Mutating a nanobody against a DUF1330 protein

The target is a DUF1330 domain-containing protein from Bradyrhizobium jicamae. Its site is a mostly helical surface bordered by strands and a short loop.

Target sequence: MPKGYFLSEVDVANTEAYEAYRTRVLPTVEKFGGRFLVRGGQPQAIEGGGFANRVIVIEFDSPEQVMAWYNCSEYQAIVPIRHANAITRAACLIGA

Starting nanobody: QVQLQESGGGLVQPGGSLRLSCAASGSVSSINAMGWYRQVPGKERELVATILRSGRTQFADSARGRFTISRGNAKNTVYLQMNNLKPEDTAVYYCWSFSPSQGLEPTWGQGTQVTVSS

Computed backbone of the complex, before any changes:
């Protein structure tokens, strides 16, 4: 059964407030069995350019579990902090 | 403290447009971001759009290409222009603001109902 991945590119606009979000998000991910594979990542462009300064990859047991975590009340209570303090684009991926 | 008042909701047919307004009052000079969430009964609130102090914006994927967000000249009013509305856009729309000087909790408005129905 393929794993699920939450992929996010993040351009932080307010570092202090965003850091508070980073601290609060971790227990919500762990509750749903997720693990961070990349948390920031310091992307070095090889081709194409245009990468955000931070990349997040979180692995879950399935794509359904990614969405269950994303939609859970605990995460949804804190996600406005990210929305106010960063520009992001995010997707759920099906693993190989 | 910041207080928010939404207006502009209502009933509209599919394919129609609405313009929502959100007026902020009180300690408005410290606001870093404003935006809109929406909530369908029985579901969590979801992002619609954000506009940062810098003018940068972001949208939920369901709203991209149909909605735009802007600020008035005084930066204490935010507008959401919603075009090509669909029945799934039916929700209570909440304005929100974020001011880091007032903690990590956003300020929410009372909400305005948008109903898209034939």
């Amino acid at each position: 059964m393929p794993k699920g991945y939450f992929l996010s590119e993040v351009d932080v606009a307010n570092t202090e407030a965003y850091e508070a979000y980073r601290t609060r998000v971790l227990p919500t991910v762990e509750k749903f069995g997720g693990r961070f594979l990349v948390r920031g990542g310091q992307p070095q462009a090889i081709e194409g350019g245009g990468f955000a300064n931070r990349v997040i990859v979180i692995e879950f047991d399935s794509p359904e579990q990614v969405m269950a975590w994303y939609n859970c009340s605990e995460y949804q209570a804190i996600v406005p902090i990210r929305h106010a303090n960063a520009i992001t684009r995010a997707a759920c991926l099906i693993g190989a | 403290q910041v207080q928010l008042q939404e207006s502009g909701g209502g009933l509209v047919q599919p394919g129609g447009s609405l313009r929502l307004s959100c007026a902020a009052s009180g300690s408005v000079s410290s606001i870093n971001a404003m935006g809109w969430y929406r909530q369908v009964p029985g579901k969590e609130r979801e992002l619609v759009a954000t506009i940062l102090r810098s003018g940068r914006t972001q949208f939920a994927d369901s709203a991209r290409g149909r909605f735009t967000i802007s600020r008035g000249n005084a930066k204490n009013t935010v507008y959401l222009q919603m075009n090509n509305l669909k029945p799934e856009d039916t929700a209570v729309y909440y304005c929100w603001s974020f001011s880091p000087s007032q903690g990590l909790e956003p300020t929410w408005g009372q909400g305005t109902q948008v109903t898209v129905s034939s």

Residues are numbered sequentially along each chain, not by an antibody scheme, and belong to the binder unless labelled as the target's. All structures and binding effects here are computed, not measured, and may be mistaken. Each mutant is built on the best design so far, the incumbent, which is initially the starting nanobody.

We begin in CDR3 with Phe98→Leu + Leu104→Ala. Phe98 rests on target Ala17, Ala84 and Asn85, and Leu104 on target Ala20. In a word, the predicted binding is worse, and by a wide margin. The mutant has no reliable placement on the target. Shrinking both side chains may remove too much nonpolar surface.

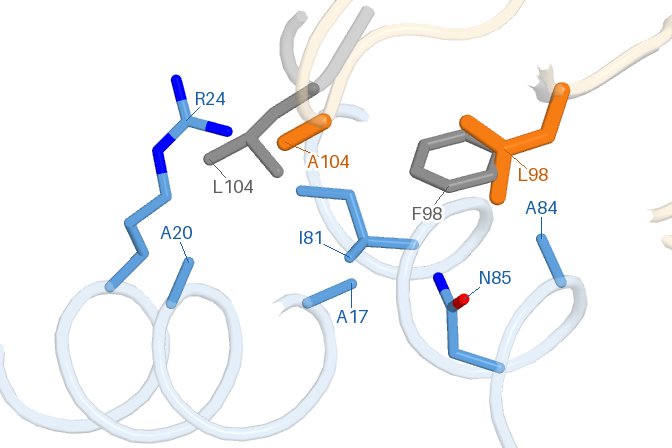
Phe98→Leu + Leu104→Ala overlaid on the incumbent's pose near target Ala17, Ala20 and Ala84, with old side chains gray, new ones orange and target residues blue. Here and below, any dashes link polar atoms that lie close in one sampled model; the text follows the consensus of the predictions, so the two can differ.

Next comes Ala33→Gln + Arg56→Tyr + Phe98→Leu + Leu104→Phe. Besides the same CDR3 contacts, this involves Ala33 of CDR1, against target Ala84, and Arg56 of CDR2, which lies on target Ile87 and forms a salt bridge with target Asp11. This form is predicted to grip much less tightly. Its binding geometry is uncertain, and no single mutation can be blamed.

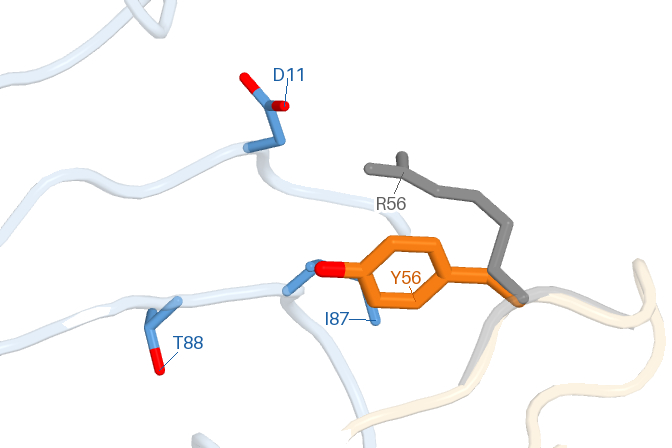
Arg56→Tyr overlaid on the incumbent's pose near target Asp11, Ile87 and Thr88.

Phe98→Leu alone tests the ring that spans target Ala17, Ala84 and Asn85. After this mutation, the binder is predicted to bind more loosely. Leucine retains only target Ala84, and although Pro106 gains target Pro80, Gln58 loses its hydrogen bonds to the backbone of target His83 and Ala86. A broad ring probably covers this patch better than a smaller, branched side chain.

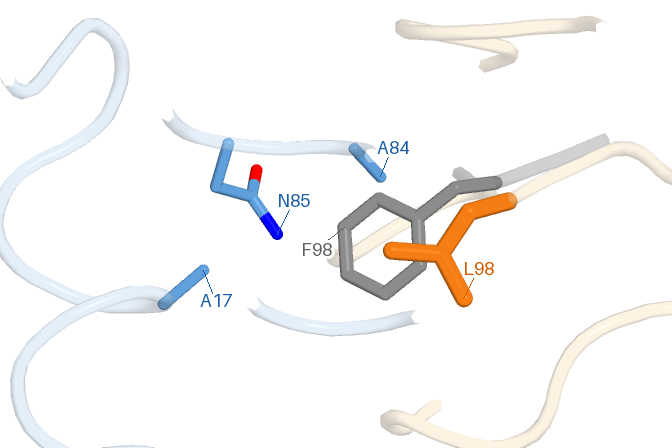
Phe98→Leu with target Ala17, Ala84 and Asn85.

Thr57→His + Phe98→Leu repeats that swap and alters a CDR2 residue that grazes target Ile87. In silico, the pair is expected to lower affinity sharply. Histidine still only grazes, and Leu98 again keeps just target Ala84. CDR3 gains contacts elsewhere, but framework residues Tyr37 and Glu44 lose packing on target Pro80 and Ser73. Histidine seems to add a cost, perhaps by shifting how the binder sits.

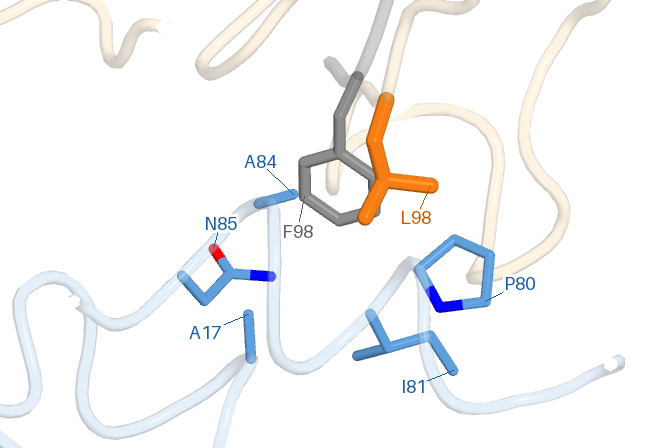
Phe98→Leu with target Ala17, Ile81, Ala84 and Asn85.

Trp96→Ser + Phe98→Gln replaces both CDR3 rings over target Ala84, where Trp96 also meets target His83. Set against the incumbent, this mutant is predicted to be a far weaker binder. No dependable complex emerges. Two polar side chains probably make a poor cover for this largely nonpolar patch.

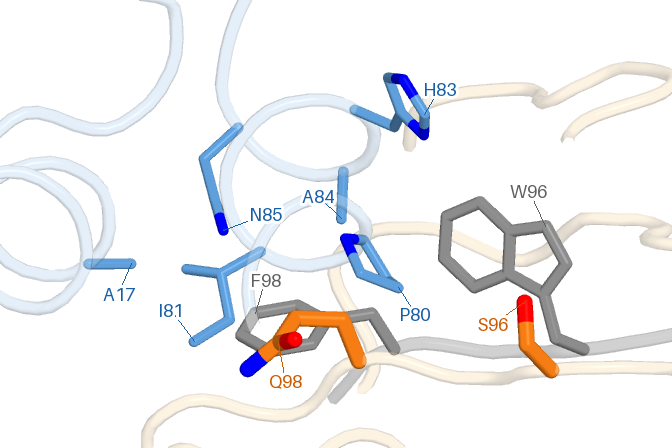
Trp96→Ser + Phe98→Gln near target Pro80, His83, Ala84 and Asn85.

Thr50→Asp + Leu52→Phe + Arg56→Asn + Pro100→Tyr mainly reworks CDR2. Leu52 sits on target Ala84 and Ile87 and Arg56 pairs with target Asp11, while Thr50 and Pro100 brush target His83 and Asn14, respectively. The set appears severely detrimental to predicted binding. With no trustworthy pose, crowding at 52 and an unpaired charge at 50 are only guesses.

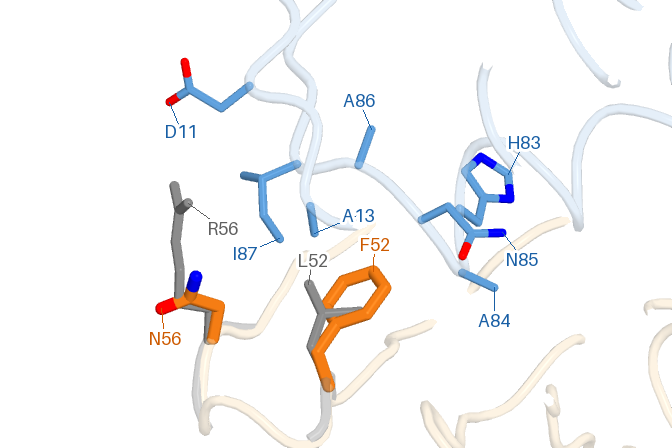
Leu52→Phe and Arg56→Asn overlaid on the incumbent's pose near target Asp11, Ala84 and Ile87.

Leu52→Ile + Gln102→Gly changes the residue on target Ala84 and Ile87, plus a CDR3 residue with no lasting contact. The one-word summary of this prediction is neutral. Isoleucine keeps both partners, as suits a residue of the same size and chemistry, and Gly102 stays clear of the target. The starting nanobody remains the incumbent.

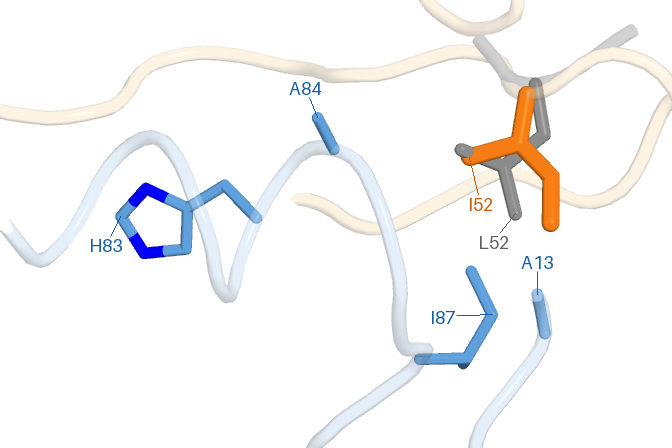
Leu52→Ile with target Ala13, His83, Ala84 and Ile87.

Ala33→Gly + Ser54→Asp + Gln58→Lys + Leu104→Gly spans all three CDRs. Ala33 touches target Ala84, Ser54 is free, and Leu104 touches target Ala20. Gln58 lies on target Ile87 and hydrogen-bonds to the backbone of target His83, Ala86 and Thr88. This form is expected to grip less tightly. The Gly104 backbone bonds to target Arg24, but the Arg56 salt bridge disappears and Lys58 keeps only the bond to target Thr88. Glutamine's amide both donates and accepts hydrogen bonds, whereas lysine only donates, which may explain part of the loss.

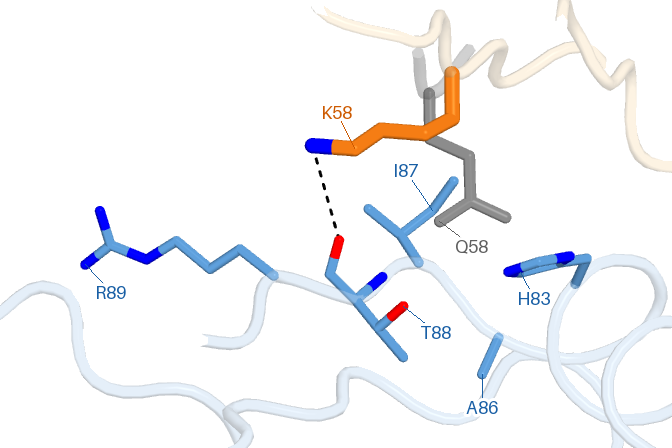
Gln58→Lys with target His83, Ala86, Ile87 and Thr88.

Arg56→Glu + Phe98→Leu + Pro100→Val + Leu104→Pro alters the partner of target Asp11 and the CDR3 residues near target Asn14, Ala17 and Ala20. Afterwards, the binder is expected to bind far more loosely. It finds no convincing position. Glutamate may repel target Asp11 and proline may distort the loop, on top of the predicted cost of Leu98.

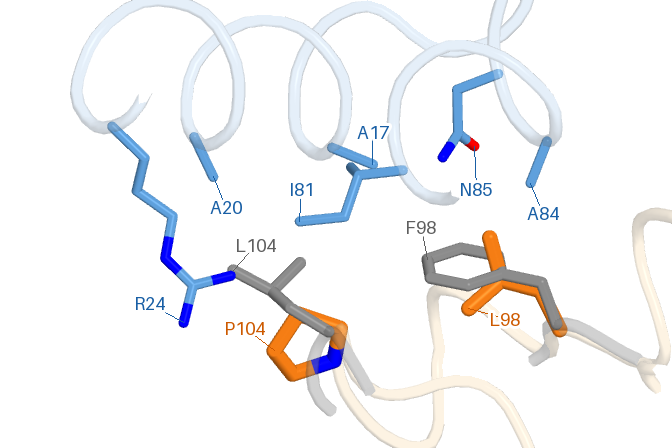
Phe98→Leu and Leu104→Pro overlaid on the incumbent's pose near target Ala17, Ala20 and Ala84.

Leu52→Tyr + Arg56→Asn + Pro100→Ala + Leu104→Phe changes two residues on target Ile87, along with those near target Asn14 and Ala20. In silico, this is predicted to reduce affinity greatly. The pose is again unreliable. Both mutants with a ring at 52 also carry Asn56, so their effects cannot be separated.

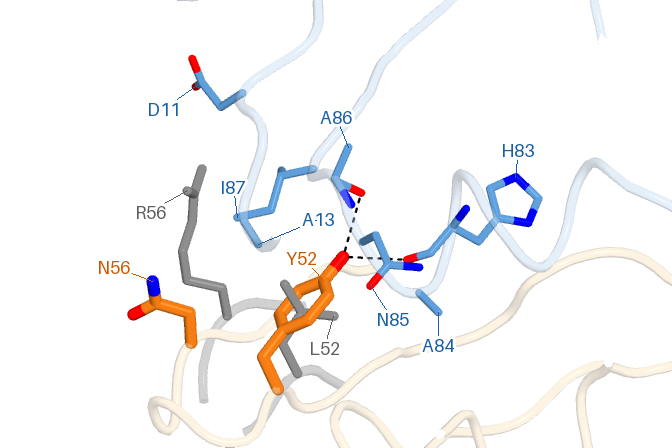
Leu52→Tyr and Arg56→Asn near target Asp11, Ala84 and Ile87.

Pro100→Tyr + Leu104→Gly enlarges the residue skimming target Asn14 and removes the side chain on target Ala20. Beside the incumbent, this mutant is modelled as a roughly equivalent binder, and it is not kept. Tyr100 reaches target Glu16 and Ala17, while Gly104 only skims target Ile81 and Phe98 leaves target Ala17. Gains and losses may cancel.

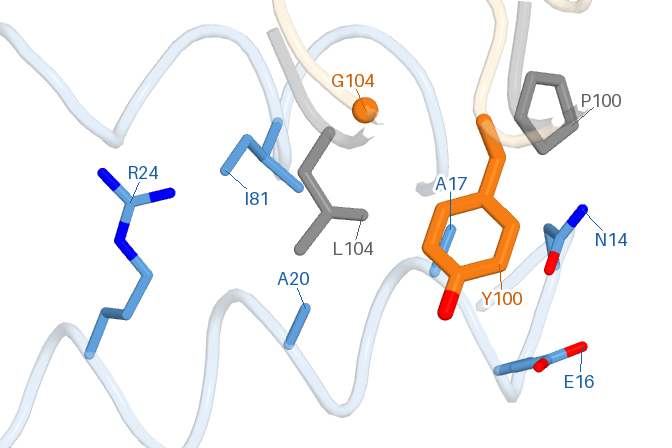
Pro100→Tyr + Leu104→Gly with target Glu16, Ala17, Ala20 and Ile81.

Pro100→Leu changes only the proline at the edge of target Asn14. It appears beneficial to predicted binding, and this mutant becomes the incumbent. Leucine settles on target Glu16 and Ala17, taking over the latter from Phe98, and Pro106 gains target Pro80. Like tyrosine, it probably reaches helix surface that proline cannot, and this time Leu104 is retained.

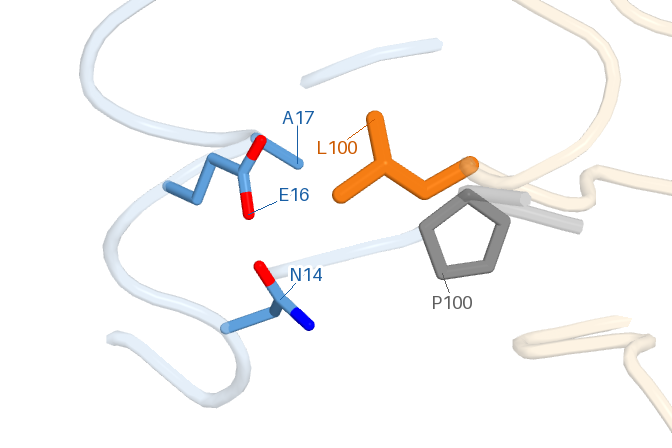
Pro100→Leu with target Asn14, Glu16 and Ala17.

Ala33→Gly + Ser54→Asp trims the methyl group against target Ala84 and charges a CDR2 position with no steady partner. In a word, the prediction is better, so both mutations join Leu100 in the incumbent. The new residues only graze target Ala84 and Ala13, but Asn32, Leu52 and Trp96 gain packing on target Asn85, Ala86 and Pro80, respectively. Glycine may let the loops settle closer, though neither mutation is tested alone. The Arg56 salt bridge is lost, so it seems dispensable.

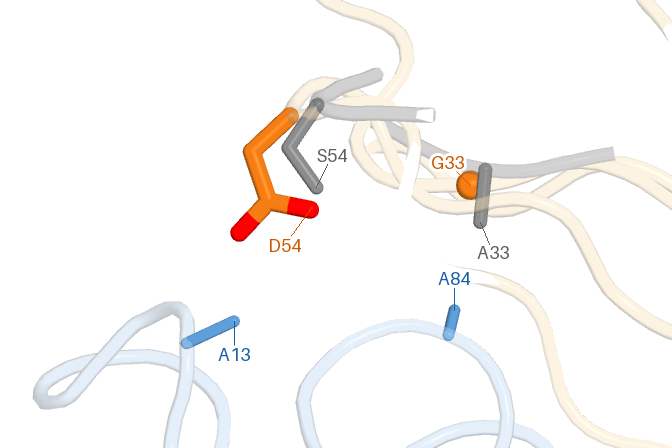
Ala33→Gly + Ser54→Asp with target Ala13 and Ala84.

Phe98→Tyr + Pro106→Ile modifies the ring, now on target Ile81, Ala84 and Asn85, and the CDR3 proline on target Pro80. This form is predicted to hold the target far less tightly. Tyrosine keeps the ring's partners, Ile106 moves to target Ile81, and Trp108 picks up target Pro80, while Asn32 loses packing on target Asn85. These modest shifts do not explain so large a drop.

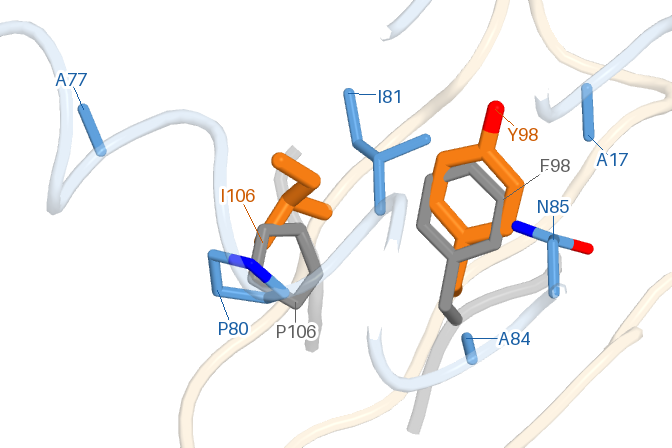
Phe98→Tyr + Pro106→Ile with target Pro80, Ile81, Ala84 and Asn85.

In Asn32→Trp + Leu52→Thr + Thr57→Val + Leu100→Asn, the outgoing Asn32 hydrogen-bonds to target Asn85. Leu52 covers target Ala84, Ala86 and Ile87, Thr57 brushes target Ile87, and Leu100 covers target Glu16 and Ala17. After these mutations, the modelled binding is much looser. Trp32 lies on target Asn14, Glu16 and Ala17, Thr52 packs only against target Ala13, Asn100 disengages, and Gln58 loses bonds to target His83 and Ala86. Trading both leucines for small polar residues plausibly contributes.

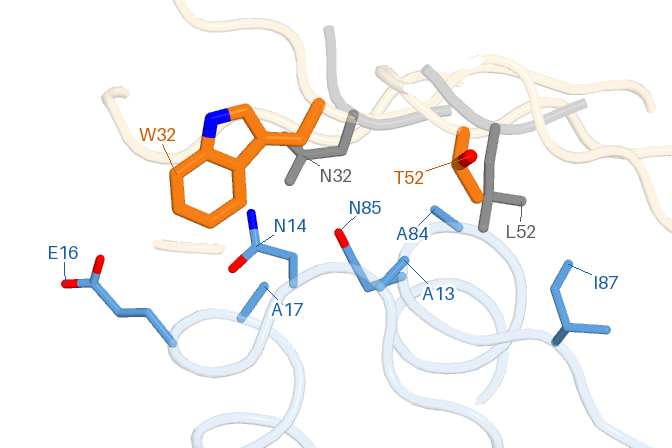
Asn32→Trp and Leu52→Thr with target Ala13, Glu16, Ala17, Asn85 and Ile87.

Phe98→Tyr alone adds a hydroxyl to the ring on target Ile81, Ala84 and Asn85. In silico, it is expected to lower affinity. The ring's partners are unchanged, but Leu104 leaves target Ala20, so the hydroxyl may nudge the loop. The drop is smaller than with Ile106 added, suggesting that both mutations cost something in this setting.

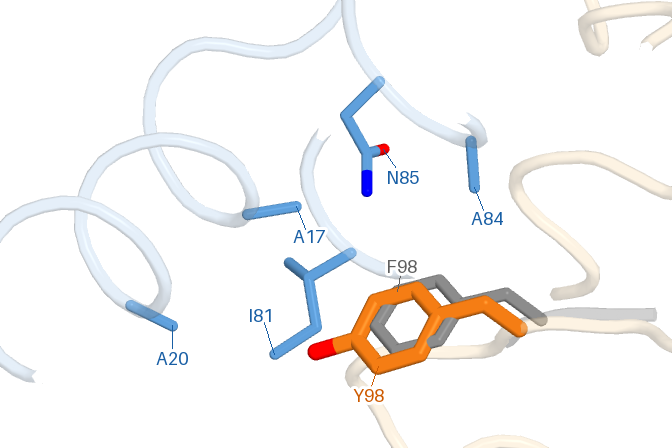
Phe98→Tyr with target Ala20, Ile81, Ala84 and Asn85.

Leu52→Ile + Trp96→Ala + Phe98→Tyr + Pro106→Ile revisits the residues on target Ile81 and Pro80, at 98 and 106. It also changes Leu52, on target Ala84, Ala86 and Ile87, and Trp96, on target Pro80, His83 and Ala84. Set against the incumbent, this mutant is a stronger predicted binder and replaces it. Ala96 makes no steady contact, but Ile106 spans target Pro80 and Ile81, Trp108 meets target Pro80, and Tyr37 and Gln58 pack against target His83. Ile52 keeps target Ala84 and Ile87. Removing the tryptophan may make room for Tyr98 and Ile106, although Ile52 could share the credit.

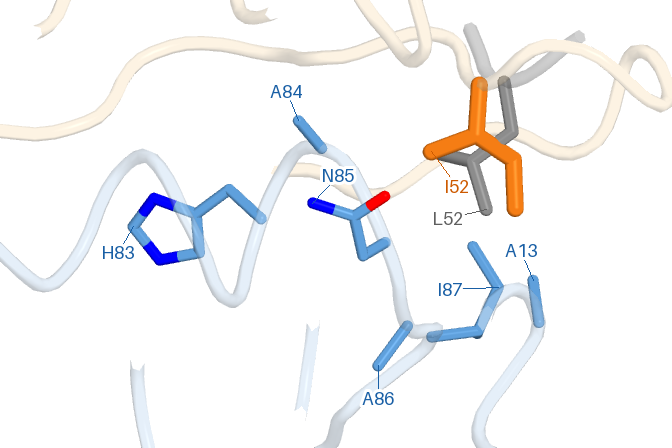
Leu52→Ile with target His83, Ala84, Ala86 and Ile87.

This mutant is the best overall, with a confidently modelled interface and far better predicted binding than the start. It carries Ala33→Gly + Leu52→Ile + Ser54→Asp + Trp96→Ala + Phe98→Tyr + Pro100→Leu + Pro106→Ile.

Final nanobody: QVQLQESGGGLVQPGGSLRLSCAASGSVSSINGMGWYRQVPGKERELVATIIRDGRTQFADSARGRFTISRGNAKNTVYLQMNNLKPEDTAVYYCASYSLSQGLEITWGQGTQVTVSS

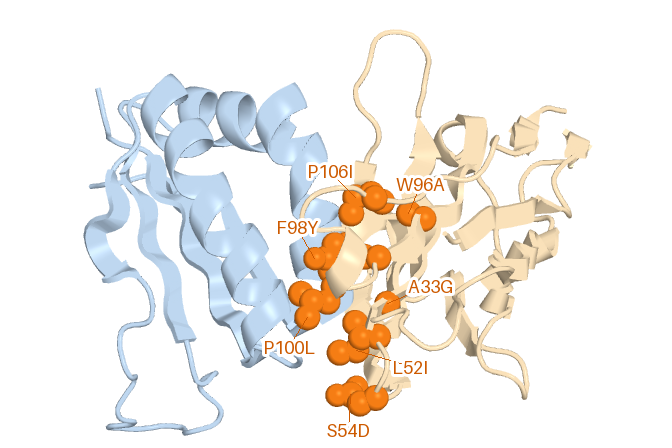
The final complex, with the target pale blue, the binder pale orange and side chains that differ from the start as orange spheres.

The predictions favor nonpolar cover for this target's helices: an aromatic ring at 98 over target Ile81, Ala84 and Asn85, leucine at 100 on target Glu16 and Ala17, and leucine or isoleucine at 52 on target Ala84 and Ile87. In the best design, Leu104, Ile106 and Trp108 extend that cover to target Ala20 and Pro80. Polar anchors complete it, with Gln58 bonding to the backbone of target His83, Ala86 and Thr88, Tyr37 and Thr50 to target His83, and Asn32 to target Asn85. Glycine at 33 is favored together with Asp54, and no salt bridge to target Asp11 seems necessary.

The predictions argue against leucine at 98 and, less cleanly because other mutations came along, against lysine at 58, rings or threonine at 52, and polar replacements at both 96 and 98. They favor Tyr98 and Ile106 only in the company of Ala96 and Ile52, so those residues are best carried as a set.